The target is a phage transcriptional regulator of the ArpU family from Pediococcus.

Target sequence: MAKYDEVARVLKQVPRLKRIAGKRLTDLRSPSPDGMPHGNGVEVDERIIGRLDAQKELENIMFCLSFLRDDYQQILLKKYMTADKQTDIAIAMDLGISDGTLYRWQSKALQEFKEAYYGY

Starting minibinder: MKEVRKVLRKALHELRQEFLDGMVSIKYRVVEAFGADEDDPRAAAILAALSAIQNEYHRAHKAVYRAIRALDEEDEDDD

Predicted starting complex, target first:
């Protein structure tokens, strides 16, 4: 729905945020071919801050999601928050609900997440 | 009452963002203090303790958020 496009974009960032947040310091440091530690630390600092910022935003999104009913959480996780997004038909079958119920629950879930995430 | 609830939720959201920014700052300083090695057992122990603080904050935050949400339910049910 166009009404929730902004909120949906926030949720869609989760796979990217998971990838960035899951990088370890060893992944961020390039081992020197001669065995020396990484350089002066400035480039490492930026990557550490970037990873911590991604962790922060991921945790923020997941915390806001945790206020929703379990069914609503599953709808948003399956539809928006995974790289392999499921179709509406597959989600409705997994939850044992009709397409009409899925549409109503999805709208409710997006509204509740929006209120938690933005404060309005 | 709807506008009061929106104002309070927004303020609570802003407080949480400030808290999370502070947590990023101190976690970064912990990692940097041990040569940018978050796998150092000493850094890991401090990061785990910081995560415990964050968990307690989130638990308290949920209680406040639910109290504000309860204002919505009481007003709407009365009408």
């Amino acid at each position: 729905m166009a009404k929730y496009d902004e909120v949906a974009r926030v949720l869609k960032q989760v796979p990217r945020l998971k990838r960035i947040a899951g990088k370890r310091l060893t992944d961020l440091r390039s081992p020197s071919p001669d065995g020396m530690p990484h350089g002066n630390g400035v480039e490492v600092d930026e990557r550490i801050i970037g990873r911590l910022d991604a962790q922060k935003e991921l945790e923020n999104i997941m915390f806001c999601l945790s206020f929703l009913r379990d069914d609503y959480q599953q709808i948003l996780l399956k539809k928006y928050m995974t790289a392999d997004k499921q179709t509406d038909i597959a989600i409705a079958m997994d939850l044992g609900i009709s397409d009409g119920t899925l549409y109503r629950w999805q709208s409710k879930a997006l509204q509740e997440f929006k209120e938690a995430y933005y404060g309005y | 009452m709807k506008e009061v609830r929106k104002v309070l939720r927004k303020a609570l959201h802003e407080l949480r963002q400030e808290f999370l920014d502070g947590m990023v700052s101190i976690k970064y300083r912990v990692v940097e203090a041990f040569g940018a090695d978050e796998d150092d057992p000493r850094a890991a122990a401090i990061l785990a303790a910081l995560s415990a603080i964050q968990n307690e904050y989130h638990r308290a935050h949920k209680a406040v958020y639910r109290a504000i949400r309860a204002l919505d339910e009481e007003d709407e049910d009365d009408d």

All structures and effects on binding described here are computed predictions, not measurements.

How does Lys10Ala, in the binder's first helix, compare with the starting design?

Result: Predicted binding is about the same. Lys10 hydrogen-bonds to target Gly119 backbone to backbone, whereas Ala10 only grazes that residue. The original bond does not involve the lysine side chain, which may be why shortening it costs little. The starting design remains the current lead.

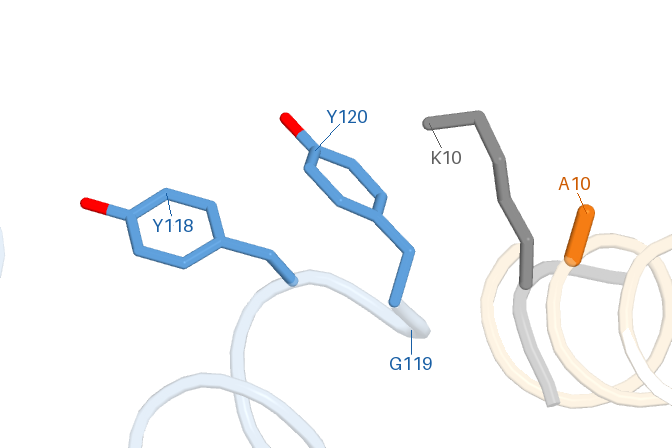
Lys10Ala near target Tyr118, Gly119 and Tyr120, with the old side chain gray, the new one orange and target residues blue. Dashes in these pictures mark polar contacts in a single prediction; the discussion ignores those that don't recur across predictions.

What happens with Lys6Phe/Glu32Asp, toward opposite ends of the first helix?

Result: The calculation shows no real preference, and neither replacement is kept. Lys6 only brushes target Gly119, while Phe6 rests against target Tyr120. At binder position 32, aspartate is shorter than glutamate but still puts a negative charge close to target Asp45, so any repulsion there probably persists.

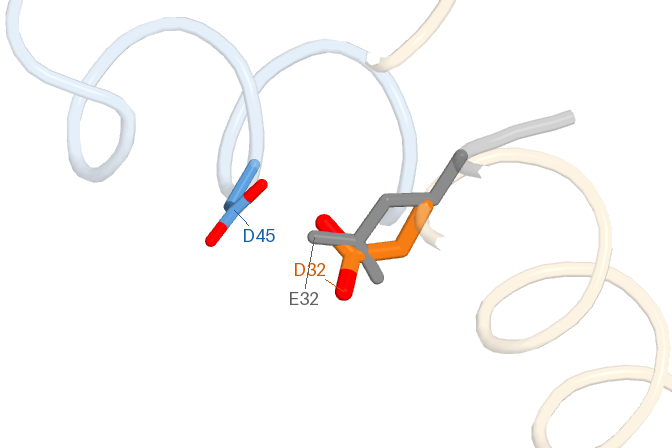
Glu32Asp beside target Asp45.

How does the first-helix mutant Arg16Thr/Leu20Thr fare?

Result: It is predicted to bind far more weakly and is set aside. In the current lead, Arg16 hydrogen-bonds to target Asn60 and lies against Phe63, while Leu20 contacts target Lys56 and Asn60. The mutant cannot be placed reliably on the target, so its contacts are unknown. Threonine is short and a poorer helix former, so it may sacrifice both reach and helix stability, but the loss cannot be assigned to either replacement alone.

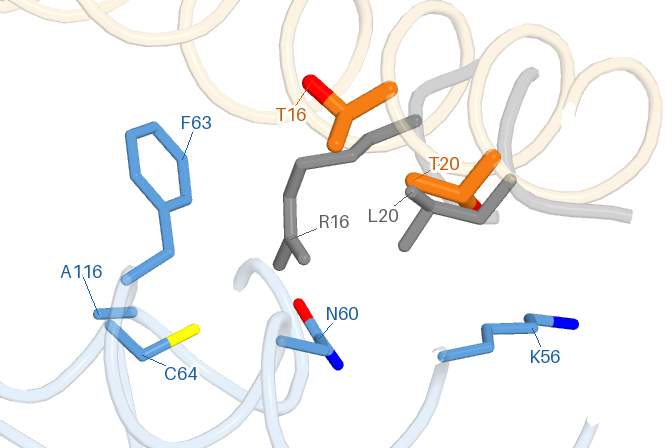
Arg16Thr/Leu20Thr with target Lys56, Asn60, Phe63, Cys64 and Ala116.

What does Ala36Thr do in the loop between the binder's helices?

Result: Computed binding hardly changes, so alanine stays. Ala36 has only glancing contact with target Leu25, Val44 and Ile48, and the larger threonine settles against Ile48. Elsewhere, binder Arg5 gains a salt bridge to target Glu115, and binder Glu38 a hydrogen bond to the backbone of target Thr26. These added contacts bring no predicted advantage.

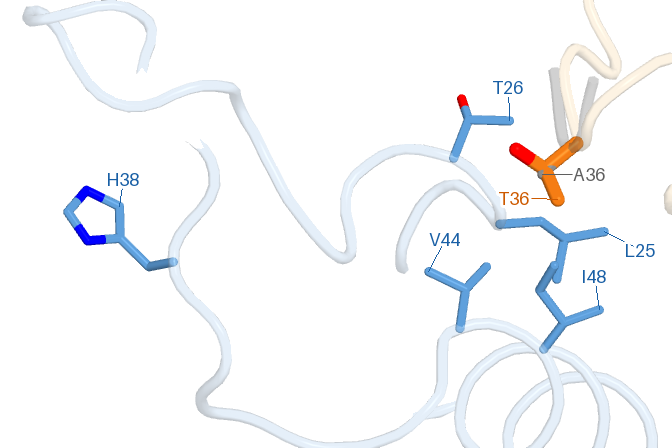
Ala36Thr among target Leu25, Thr26, His38, Val44 and Ile48.

What is the effect of Val31Leu, late in the first helix?

Result: This replacement is predicted to strengthen binding, and the mutant becomes the current lead. Val31 touches target Ile48, while Leu31 reaches both Ile48 and Leu52. Those residues lie a turn apart on a target helix, and the longer leucine probably covers their shared hydrophobic surface more fully.

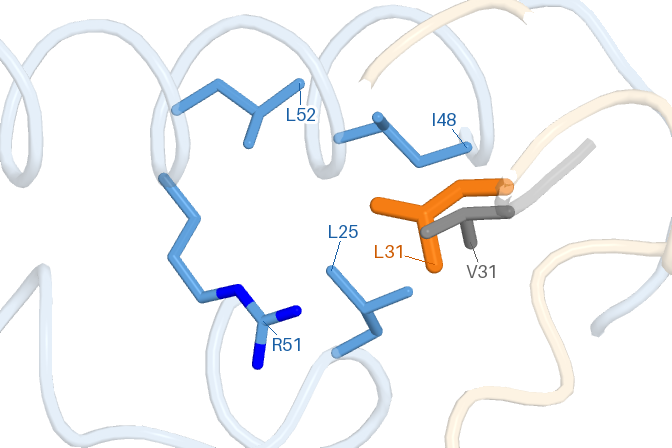
Val31Leu with target Leu25, Ile48, Arg51 and Leu52.

How does the loop replacement Glu38Asp compare with the current lead?

Result: It is computed to be neutral and is not carried forward. Like Glu38, Asp38 forms a salt bridge with target Arg51, lies against target Leu25 and hydrogen-bonds to that leucine's backbone. The site appears to accept a carboxylate on either length of side chain.

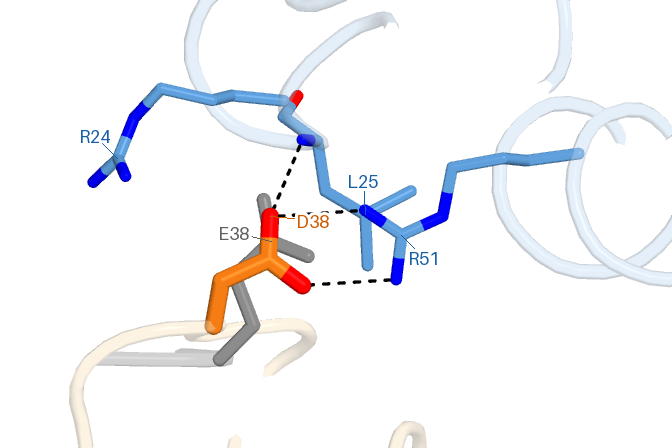
Glu38Asp near target Arg24, Leu25 and Arg51.

What follows from Asp21Glu/Leu31Phe, both in the first helix?

Result: There is neither a predicted gain nor a loss, and the current lead stands. Glu21 preserves the salt bridge from Asp21 to target Lys56. Phe31 keeps leucine's contacts with target Ile48 and Leu52 and adds Leu25. Meanwhile, binder Glu38 gains a salt bridge to target Arg24 but loses its hydrogen bond to the Leu25 backbone, changes that may offset each other.

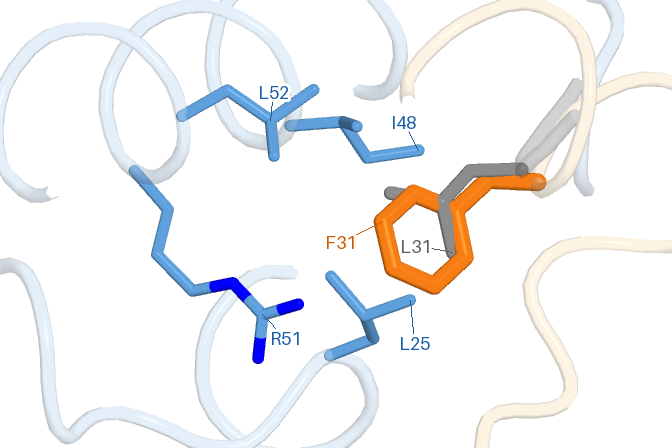
Leu31Phe with target Leu25, Ile48, Arg51 and Leu52.

How does Ala36Glu/His61Val, in the loop and second helix, affect the design?

Result: The pair is disfavored by the calculation and is dropped. Ala36 rests on target Ile48 in the current lead; Glu36 touches both Val44 and Ile48 but brings a negative charge near target Asp45. Val61 retains histidine's contact with target Phe63. In addition, binder Leu31 loses target Ile48, and binder Tyr65 loses target Ala116. Repulsion and disturbed packing are plausible causes, though neither replacement is tested alone.

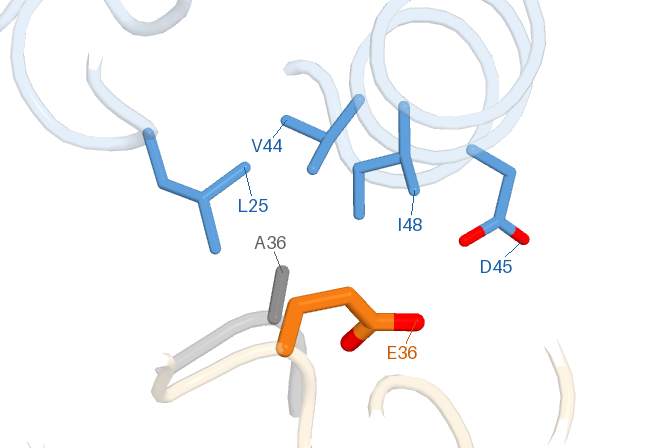
Ala36Glu among target Leu25, Val44, Asp45 and Ile48.

What does Lys10Ser do in the first helix?

Result: The mutant is predicted to bind about as well as the current lead, which keeps its lysine. In this background Lys10 only skims target Tyr118 and Gly119, and Ser10 skims Gly119. Together with the alanine mutant, this suggests that the side chain at position 10 contributes little.

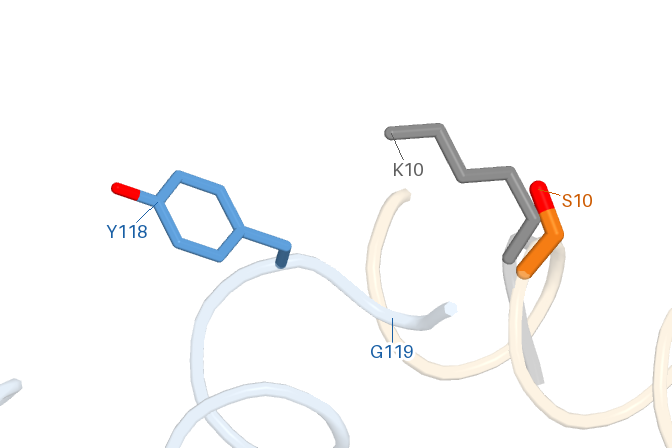
Lys10Ser near target Tyr118 and Gly119.

How does Glu32Lys/Arg66Phe, with a replacement in each helix, fare?

Result: This mutant is predicted to bind more tightly and becomes the current lead. Where Glu32 sets a like charge beside target Asp45, Lys32 forms a salt bridge with it and also lies against target Ile48. Arg66 has no consistent partner, whereas Phe66 meets target Phe67. Both the charge reversal and the aromatic contact suit their surroundings, but this mutant does not separate their contributions.

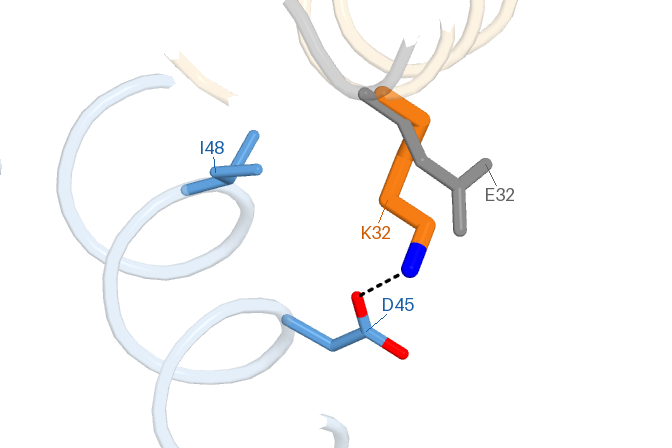
Glu32Lys beside target Asp45 and Ile48.

What is the effect of Glu38Leu in the binder's loop?

Result: The outcome is a predicted loss, so Glu38 stays. Leucine still touches target Leu25 but can form neither the hydrogen bond to its backbone nor the salt bridge to target Arg51. Binder Asp39 also loses its salt bridge to target Arg24, and binder Lys32 its contact with target Ile48. Since aspartate is tolerated here, the carboxylate seems to be what holds the loop in place.

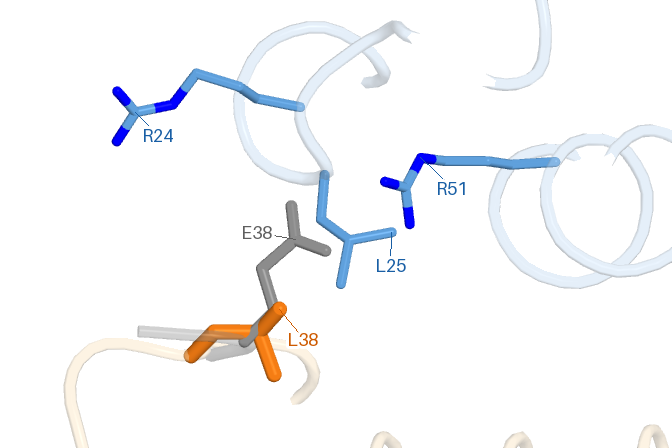
Glu38Leu near target Arg24, Leu25 and Arg51.

What happens with Asp39Arg/Lys62Leu, in the loop and second helix?

Result: The combination is computed to be unfavorable and is not kept. Asp39 pairs with target Arg24, while Arg39 finds no lasting partner. Leu62 keeps lysine's contacts with target Phe63 and Phe67 but gives up those with Ser66, including hydrogen bonds to its side chain and backbone.

Elsewhere, binder Lys32, Glu38 and Tyr65 lose their respective links to target Ile48, the Leu25 backbone and Ala116. Lost polar contacts at either replaced position could be responsible.

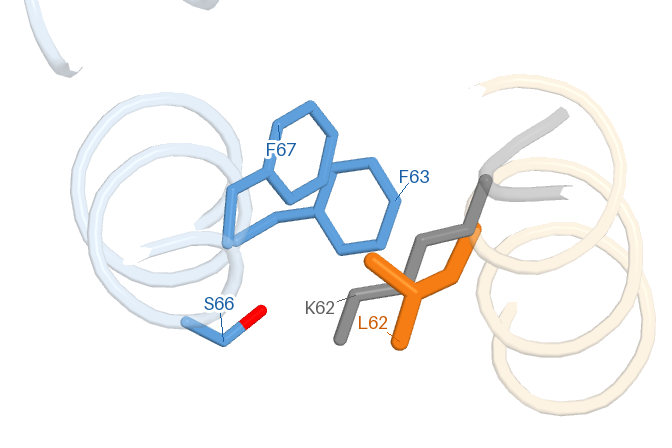
Lys62Leu with target Phe63, Ser66 and Phe67.

How does the first-helix mutant Leu20Glu/Lys32Asn compare?

Result: Predicted binding stays level, and the current lead is unchanged. Glu20 keeps leucine's contact with target Lys56 but not with Asn60. Asn32 lacks the salt bridge and only brushes target Asp45 and Ile48. The contacts do not explain why this costs so little. They do suggest that the Lys32 salt bridge is dispensable, at least alongside Glu20.

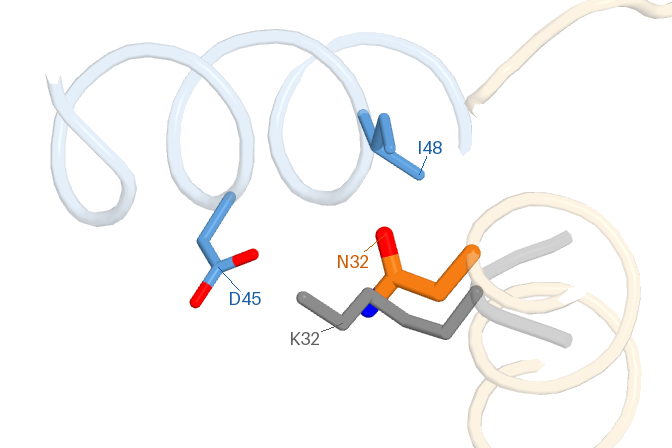
Lys32Asn beside target Asp45 and Ile48.

What does His58Asn do in the second helix?

Result: It is favored by the calculation, and this mutant takes over as the current lead. Asn58 keeps histidine's contact with target Phe63 and adds a hydrogen bond to target Glu59. Binder Gln54 gives up its own hydrogen bond to Glu59, and binder Lys62 no longer packs against target Ser66, though it still hydrogen-bonds there. The small amide may be a better-placed partner for Glu59.

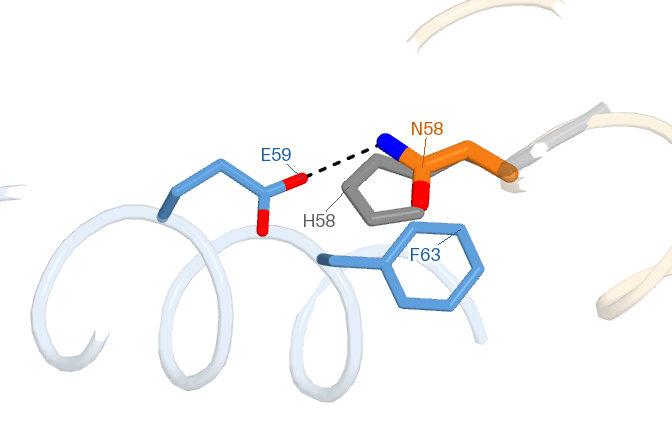
His58Asn with target Glu59 and Phe63.

What follows from Asp21Glu/Asp78Ile, in the first helix and the binder's tail?

Result: The calculation finds little difference, and neither replacement is adopted. This time Glu21 does not hold the salt bridge that Asp21 makes with target Lys56, which suggests that the pairing is of minor importance. Binder position 78 makes no persistent target contact as either aspartate or isoleucine.

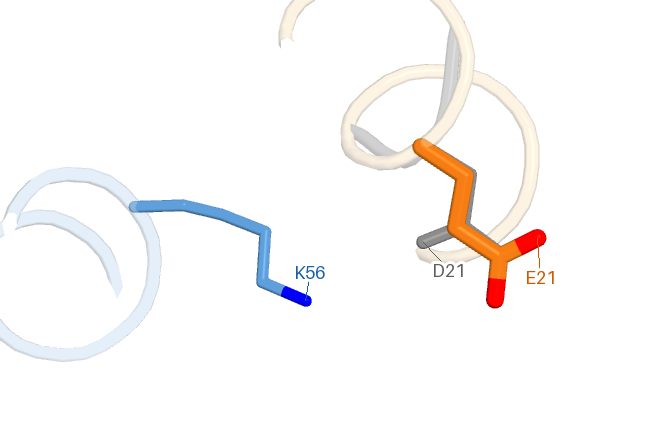
Asp21Glu near target Lys56.

How does Val24Trp/Glu38Gln, in the first helix and loop, fare?

Result: The pair is predicted to weaken binding and is set aside. Val24 touches target Leu52 and Lys56; Trp24 extends this to Gln55 and Glu59 and hydrogen-bonds to the Leu52 backbone. Gln38 trades the salt bridge with target Arg51 for a hydrogen bond and loses Leu25.

Other contacts shift too: binder Tyr28 exchanges packing against target Asp45 for Leu52, and binder Lys32 leaves target Ile48. Removing the charge at position 38 would fit the Glu38Leu outcome, but the bulky tryptophan may also unsettle its neighbors.

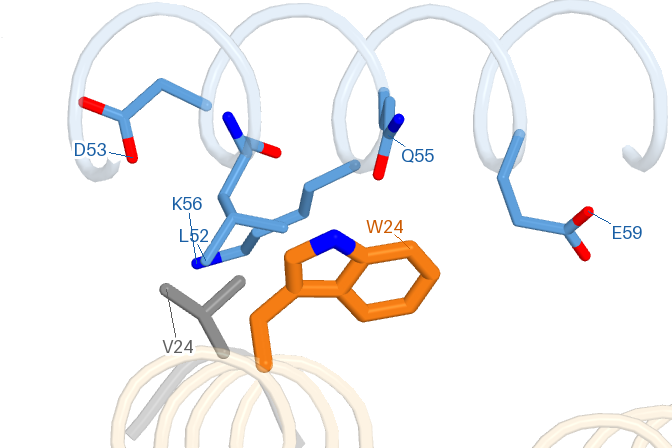
Val24Trp among target Leu52, Asp53, Gln55, Lys56 and Glu59.

What is the effect of Lys62Arg/Phe66Leu in the second helix?

Result: Computed binding is much the same, so the current lead stays. Arg62 still contacts target Phe63 and Phe67 and hydrogen-bonds to the Ser66 side chain, though not its backbone. Leu66, like phenylalanine, rests on target Phe67. Among other shifts, binder Arg69 swaps its salt bridge with target Glu112 for a hydrogen bond to the Phe67 backbone. Each replacement preserves the general chemistry of its position, which probably explains the tolerance.

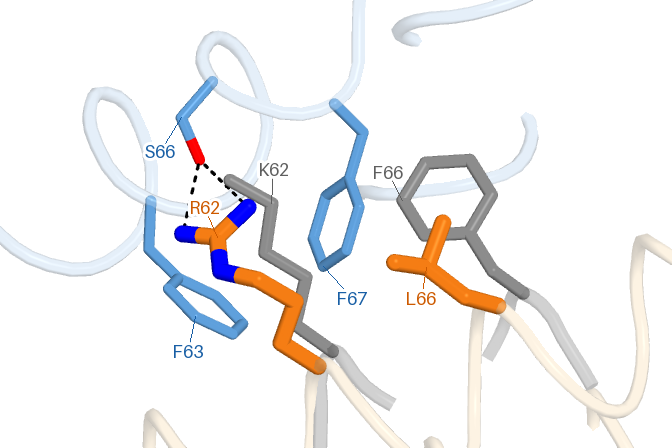
Lys62Arg/Phe66Leu with target Phe63, Ser66 and Phe67.

The best design overall carries Val31Leu/Glu32Lys/His58Asn/Arg66Phe. It is predicted to bind far more tightly than the starting design, and its interface is modelled with confidence.

Final sequence: MKEVRKVLRKALHELRQEFLDGMVSIKYRVLKAFGADEDDPRAAAILAALSAIQNEYNRAHKAVYFAIRALDEEDEDDD

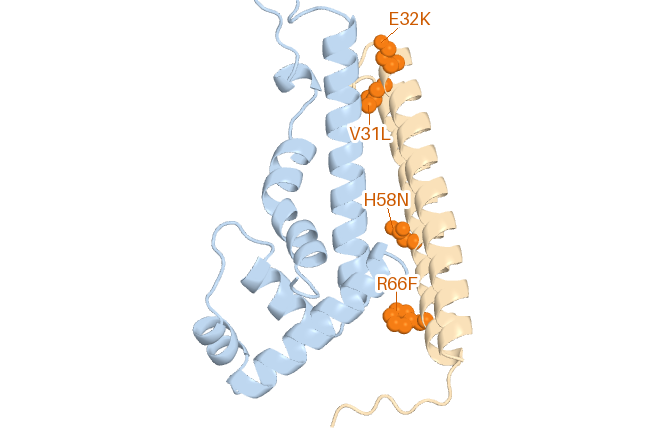
The whole final complex, with the target pale blue, the binder pale orange and side chains that differ from the start shown as orange spheres.

Along the binder's first helix, the predictions favor hydrophobic cover for target Ile48, Ile49 and Leu52, supplied by Val24, Tyr28 and Leu31. Leucine is preferred to valine at 31, and phenylalanine is tolerated alongside Glu21. Binder Arg16 and Leu20 engage the target from Lys56 to Phe63, and replacing both with threonine gives the largest predicted loss. Near target Asp45, lysine or a neutral residue at binder position 32 and a small, uncharged one at 36 look safer than acids, although the evidence against acids comes from paired replacements.

In the loop, the calculation favors glutamate or aspartate at 38, facing target Arg51 and the Leu25 backbone, and probably an acid at 39 for target Arg24. On the second helix, it favors asparagine at 58 for target Glu59. Paired replacements also point to lysine or arginine at 62 for target Ser66 and a hydrophobic residue at 66 for target Phe67. Binder His13, Tyr28 and Tyr65 sit in the modelled interface but are never varied, so their importance is untested.

The changes to avoid, by these predictions, are threonines at both 16 and 20, loss of the loop's charge at 38, and the pairs Ala36Glu/His61Val and Asp39Arg/Lys62Leu. Added contacts alone, as with Thr36 or Trp24, do not ensure a predicted gain.